# Shaping a helical minibinder against a CdiI immunity protein domain

A tryptophan set among acidic side chains is the most distinctive residue of the binding site on this target, a CdiI immunity protein domain-containing protein from Pseudomonadota. From that ring, the mostly helical site extends to a group of leucines bordered by an arginine. An 83-residue minibinder was modelled against it, with its first and third helices facing the target.

Target sequence: MPFTPDSFVRLLQYGAHPCESPYSHKQIAEWCDTFWCQYLEVDGPPEIDVILPILTDVETQWDLYLANTFTLEELRSKSFENELMPVEWFNDWLSQALKLRVQNVGPDA

Starting binder sequence: SQREFAKELVTYKFNHARKYIKKYATPESKEAHLEYLLSLFEEAMEKIQNAETDEELHEVVQKFFLAERQLNFRVEAVEEARQ

Computed backbone of the complex, before any changes:
């Protein structure tokens, strides 16, 4: 998936429907972290800058979810490839991302 | 060991939080946020060193991850207010 706001919206939709998704929640969270990290030293265009805080919310919540859900031994030994966060978190993130997308398109688009 | 693993997890989140502060904190607040983050990290590392059980180690990790996430929200709030 290319690092664009449209791709982010699609991945959030996949996260909200994990049974039909080609991507795990782990893959989505890692993608968000990689995307955000590309803009640590470089300012992005406005449409990217506005979603960067949502990207970091997703990836940090994944880390915290695992830390709260599993023992330290499990964190050390498991891959979590099939672990799922609550889908309502993805619905919330999707609402935030779509709201910003409408704002960036402007009233005449 | 589990103690070394806990240190690795906390160190990973510390570095992530540093990057976040560097990206989003205002010039006026950056040093204060970095000092606070460092104090949280040093406290966590001391607690990890002194922990006697895996449950104590895990609690330190959980609390540090939560504190880092809460710090990110405070940095964001300052940035939004300046926009």
């Amino acid at each position: 998936m290319p690092f664009t706001p449209d791709s982010f919206v699609r991945l959030l939709q996949y996260g909200a429907h994990p049974c039909e998704s080609p991507y795990s929640h782990k893959q989505i969270a890692e993608w968000c972290d990689t995307f955000w990290c590309q803009y640590l030293e470089v300012d992005g265009p406005p449409e990217i800058d506005v979603i960067l805080p949502i990207l970091t919310d997703v990836e940090t919540q994944w880390d915290l979810y695992l830390a709260n859900t599993f023992t330290l031994e499990e964190l050390r030994s498991k891959s979590f490839e099939n672990e799922l966060m609550p889908v309502e978190w993805f619905n919330d993130w999707l609402s935030q991302a779509l709201k910003l997308r409408v704002q960036n398109v402007g009233p005449d688009a | 060991s589990q103690r070394e693993f806990a240190k690795e997890l906390v160190t990973y989140k510390f570095n992530h939080a540093r990057k976040y502060i560097k990206k989003y904190a205002t010039p006026e607040s950056k040093e204060a946020h970095l000092e606070y983050l460092l104090s949280l990290f040093e406290e966590a590392m001391e607690k990890i060193q002194n922990a006697e059980t895996d449950e104590e180690l895990h609690e330190v990790v959980q609390k540090f991850f939560l504190a880092e996430r809460q710090l990110n929200f405070r940095v964001e709030a300052v940035e939004e207010a300046r926009q």

Every structure and binding outcome described here was computed, and none was measured. Each candidate was compared with the parent sequence, the best design up to that point, and all substitutions were in the binder.

## The leucine patch and its surroundings

The first candidate carried L9Y in helix 1 and was far inferior by the score. The binder's L9 had only grazed the target's L72 and L75. With tyrosine there, the complex could not be modelled reliably, so no new contacts could be read. One plausible inference is that the larger, more polar ring did not fit beside the target's leucines. L9 was retained.

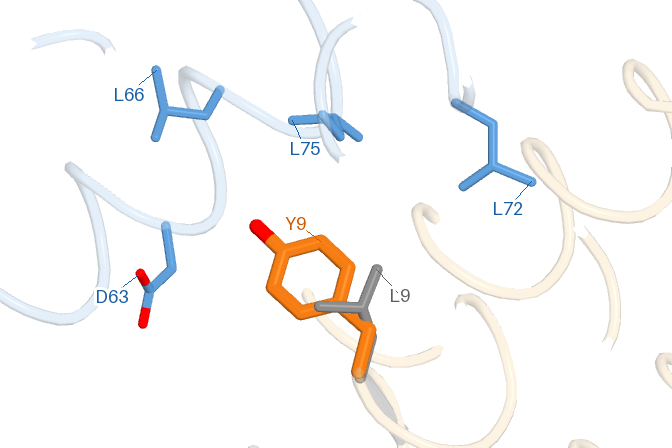
L9Y is shown with target residues D63, L66, L72 and L75, with the old side chain in gray, the new one in orange and the target's residues in blue. Throughout, dashed lines are the polar contacts of just the one model drawn; a bond that most other predictions lack is treated as absent in the text.

Q62K and F73K, made together in helix 3, left the score essentially unchanged. The binder's Q62 had rested against the target's A67 and formed hydrogen bonds to the A67 backbone and to N68. K62 lay against both residues without those bonds. At position 73, lysine turned a marginal contact with the target's D57 into a salt bridge, while the binder's R69 lost its hydrogen bonds to the D57 backbone and to T60. Gains and losses may have cancelled, and neither substitution was kept.

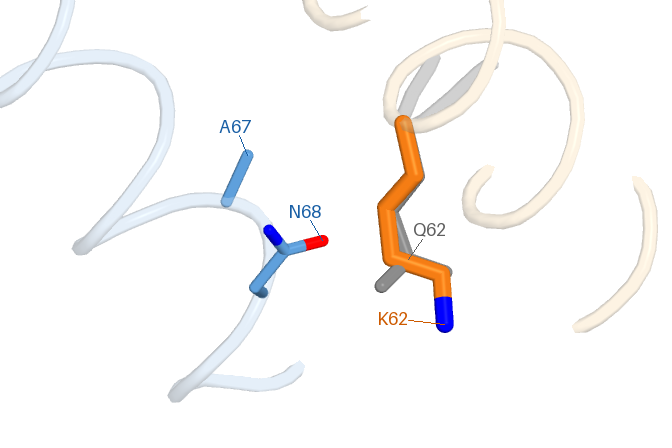
Q62K is shown with the target's A67 and N68.

Q2R, at the beginning of helix 1, was expected to reduce affinity. Glutamine had packed against the target's L72 and formed a hydrogen bond with E73. Arginine did neither, and it brought a positive charge close to the target's R76. The binder's R69 also lost hydrogen bonds farther away, but repulsion and the lost local contacts offered the simplest explanation. The starting design remained the parent sequence.

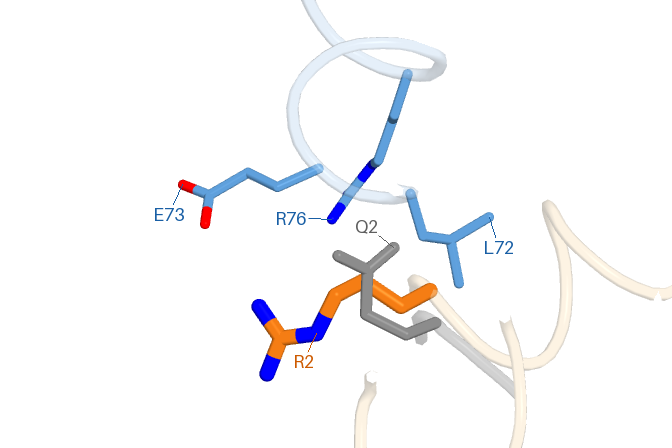
Q2R appears beside target residues L72, E73 and R76.

## The acidic helix

The candidate with K13R in helix 1 was superior by the score. Lysine had formed a salt bridge with the target's D63. Arginine kept that bridge, packed against D63, and added a salt bridge to E59 and a hydrogen bond to T60. Since both side chains are positive, the gain probably came from geometry: the broad guanidinium group of arginine can engage partners on successive turns of a helix. Contacts shifted elsewhere too, including a new hydrogen bond from the binder's Q2 to the target's R76. K13R entered the parent sequence.

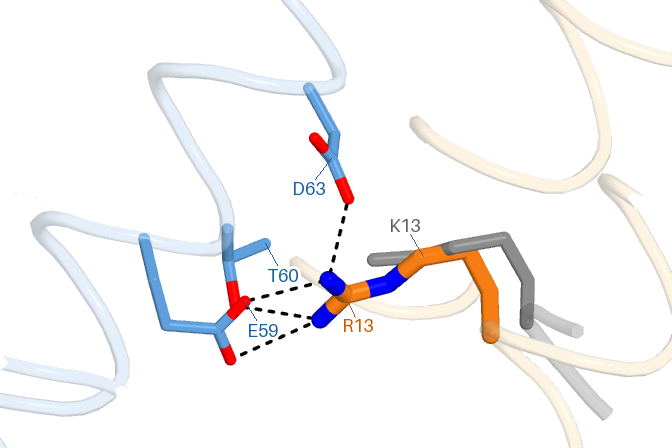
K13R is shown with the target's E59, T60 and D63.

Combining R69H and E76W in helix 3 made no appreciable difference to predicted affinity. H69 replaced the salt bridge to the target's D57 with a hydrogen bond, stayed against T60 and Q61, and also reached L64. W76 lay against the target's P53, which glutamate had only brushed. The added packing may have compensated for the lost charge pair, although the separate effects were not resolved. The parent sequence kept R69 and E76.

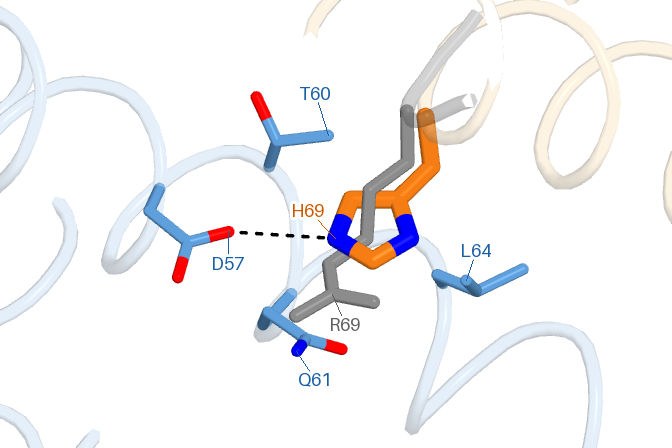
R69H is drawn with target residues D57, T60, Q61 and L64.

Y24R, in helix 1, was expected to enhance affinity greatly. Tyrosine had rested against the target's W36 and P53. Arginine gave up the W36 contact, preserved the one with P53, and reached D49, forming both a salt bridge and a hydrogen bond to its backbone. The likely advantage was that a long, positive side chain could pair with an acidic residue the binder had left unused, while still covering the proline. This substitution was carried forward alongside K13R.

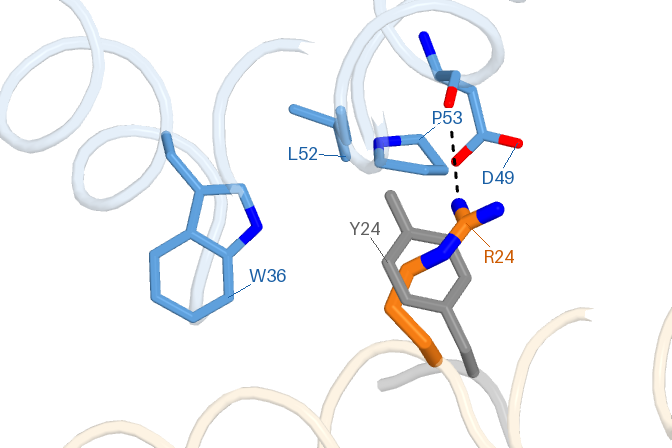
Y24R is shown among the target's W36, D49, L52 and P53.

## The two ends of the site

L57M in helix 3 was neutral by the score. Leucine had packed against the target's L72, whereas methionine scarcely reached it. The binder's A6 gained contact with L72, perhaps making up the difference. Farther away, the binder's H16 lost its contacts with the target's W36 and E59 at no evident net cost. The substitution was not adopted.

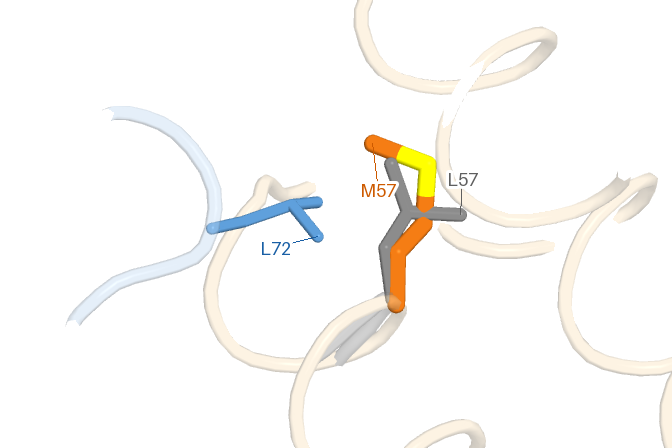
L57M appears with the target's L72.

The next candidate paired K19N in helix 1 with E79R in helix 3, and by the score it was superior to the parent sequence. N19 lay against the target's W36 and L40, as lysine had. E79 had lacked a consistent partner, but R79 formed a salt bridge with the target's D49. Elsewhere, the binder's K23 gained packing against W36 and its H58 against L72, while its H16 lost contact with W36 and E59.

Exchanging a negative charge for a positive one near D49 was a chemically reasonable source of the gain. Neither substitution was tested alone, however, so the credit belonged to the pair. Both joined the parent sequence.

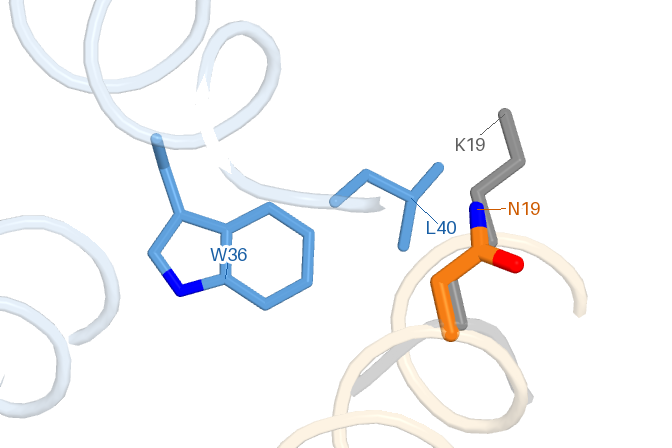
K19N is shown with target residues W36 and L40.

## The surface around the target's A67

Predicted affinity held steady when H58L and E68D were introduced into helix 3. Histidine had formed hydrogen bonds to the backbone of the target's A67 and F70. The leucine side chain could not form these, but it preserved the packing against T71 and L72. D68, like the glutamate before it, only skimmed the target's T60. Additional packing by the binder's R13, Y20 and K23 may have offset the missing bonds. The pair was set aside.

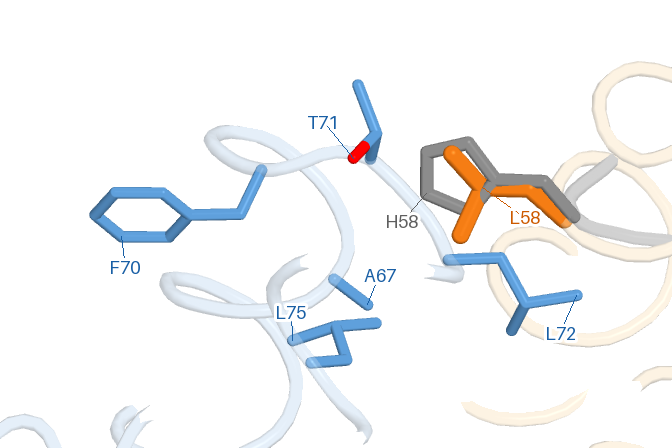
H58L is drawn with the target's A67, F70, T71, L72 and L75.

F65Y, also in helix 3, scored about level with the parent sequence. Either ring lay across the target's D63, L64 and A67, and the added hydroxyl made no new contact. The aromatic surface common to both residues seemed to be what this position supplied. F65 stayed.

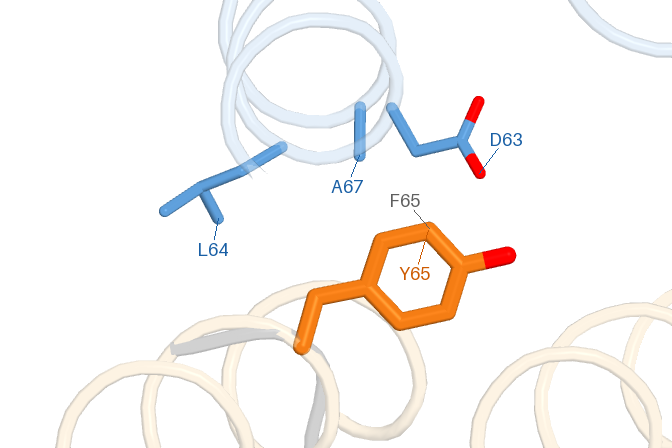
F65Y is shown with target residues D63, L64 and A67.

## Contacts along helix 1 and the amino terminus

Q2D with H16K, both in helix 1, was expected neither to enhance nor to reduce affinity. D2 remained against the target's L72 and exchanged the hydrogen bonds to E73 and R76 for a salt bridge with R76. H16 had by then formed a hydrogen bond with the target's D33, and K16 converted this into a salt bridge. Charged groups pay a price for leaving water, which may explain why replacing existing hydrogen bonds with charge pairs brought no net benefit. Neither substitution was retained.

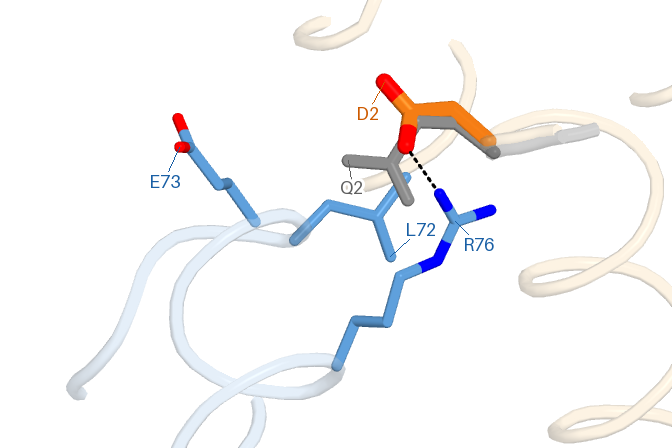
Q2D appears beside the target's L72, E73 and R76.

A candidate bearing S1V and Q2R at the amino terminus was far inferior by the score. The backbone hydrogen bond between the binder's S1 and the target's R76 disappeared, and valine found no lasting contact. R2 packed against the target's E73 and formed a salt bridge with it, but left L72 and again sat near the positive R76.

Both candidates containing R2 had thus fared poorly, consistent with charge repulsion. The larger loss here could not be assigned to S1V alone, because the parent sequence had also changed since Q2R was first tried. S1 and Q2 were kept.

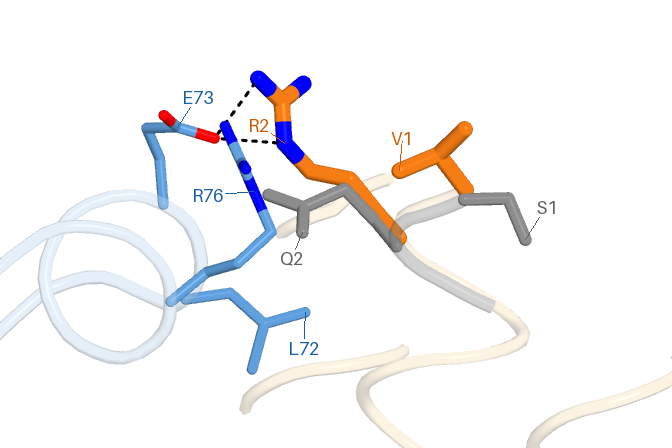
S1V and Q2R are shown with target residues L72, E73 and R76.

## The target's surface from L64 to R76

L66F in helix 3 had little effect on the score. Leucine and phenylalanine both packed against the target's L64, and the larger ring reached no additional partner. Either hydrophobic side chain apparently served, and the parent sequence stood.

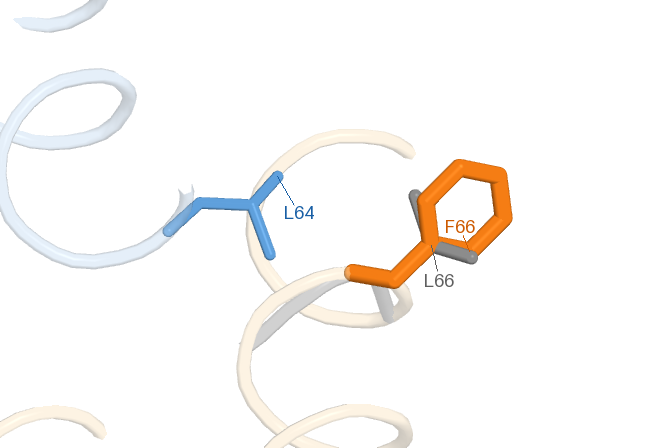
The binder's L66F substitution is drawn with the target's L64.

Shortening the side chain at the start of helix 1 with Q2N left expected affinity much the same. Asparagine reproduced the contact with the target's L72 and the hydrogen bonds to E73 and R76. An uncharged amide can both donate and accept hydrogen bonds, which probably suited a position beside residues of opposite charge. Q2 remained in place.

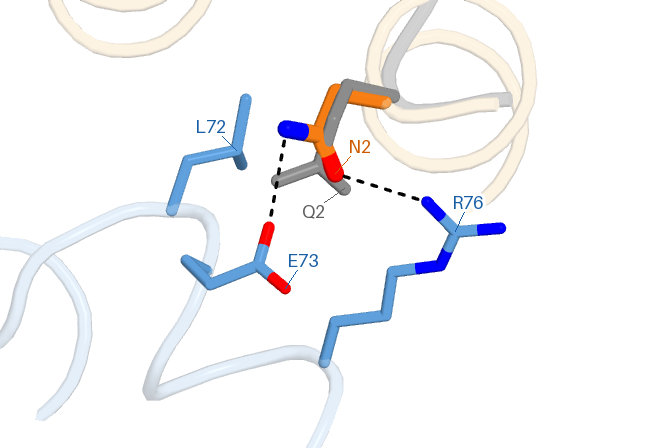
Q2N is shown with the target's L72, E73 and R76.

Q62K, now tested alone in helix 3, was comparable to the parent sequence by the score. As before, lysine rested against the target's A67 and N68 without the hydrogen bonds that glutamine had made. This time there was no new salt bridge at position 73 to compensate, which suggested that those bonds contributed little beyond what packing could replace. The substitution was not carried forward.

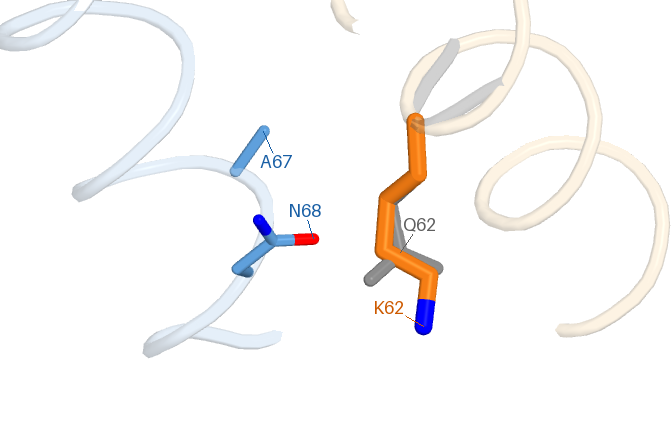
Q62K appears with target residues A67 and N68.

## The edge near the target's D33

With Y12N and H16N in helix 1, predicted affinity was essentially unaltered. Y12 had made only glancing contact with the target's D33 and D63, and N12 had no regular partner. N16 lost the hydrogen bond to D33 and merely brushed D33 and E59, while the binder's Y20 gained packing against the target's P53. Positions 12 and 16 therefore appeared peripheral, and the parent sequence was left as it was.

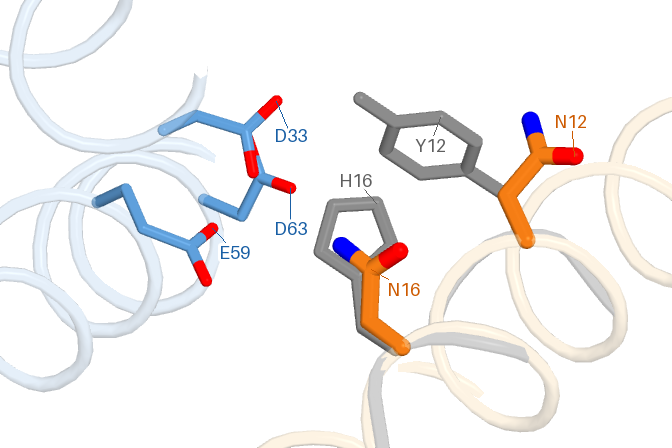
Y12N and H16N are shown with the target's D33, E59 and D63.

## The interface as a whole

The best design overall carried K13R, K19N, Y24R and E79R. It was far superior to the starting design by the score, and its interface was predicted with confidence.

Final binder sequence: SQREFAKELVTYRFNHARNYIKKRATPESKEAHLEYLLSLFEEAMEKIQNAETDEELHEVVQKFFLAERQLNFRVEAVREARQ

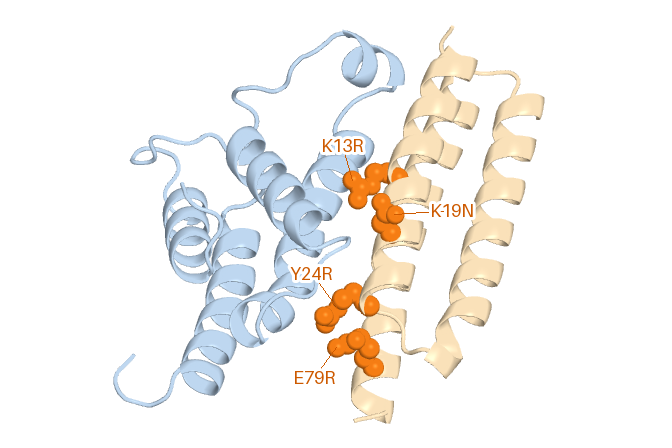
The final complex is shown with the target in pale blue, the binder in pale orange and the side chains that differ from the start as orange spheres.

The predictions favored long, positive side chains facing the target's acidic residues. The clearest cases were arginine at binder position 24, reaching D49, and at position 13, spanning E59 and D63. R79 also paired with D49, although its benefit was seen only together with N19. The binder's K23 and R69 extended the pattern to the target's D43 and D57.

Around these charges, the favored design covered the target with aromatic and aliphatic side chains. Its F5 and L57 met the patch around L72, its F65 and L66 covered L64, and its Y20 lay against W36 alongside N19. Conservative substitutions at positions 57, 65 and 66 were tolerated without predicted gain, as were candidates that removed hydrogen bonds at positions 16, 58 and 62.

At the amino terminus, the predictions favored keeping S1 and an amide at position 2, with aspartate also tolerated there in combination with H16K. They disfavored tyrosine in place of the binder's L9, and arginine at position 2, where the positive charge that suited the acidic part of the site approached the target's own R76.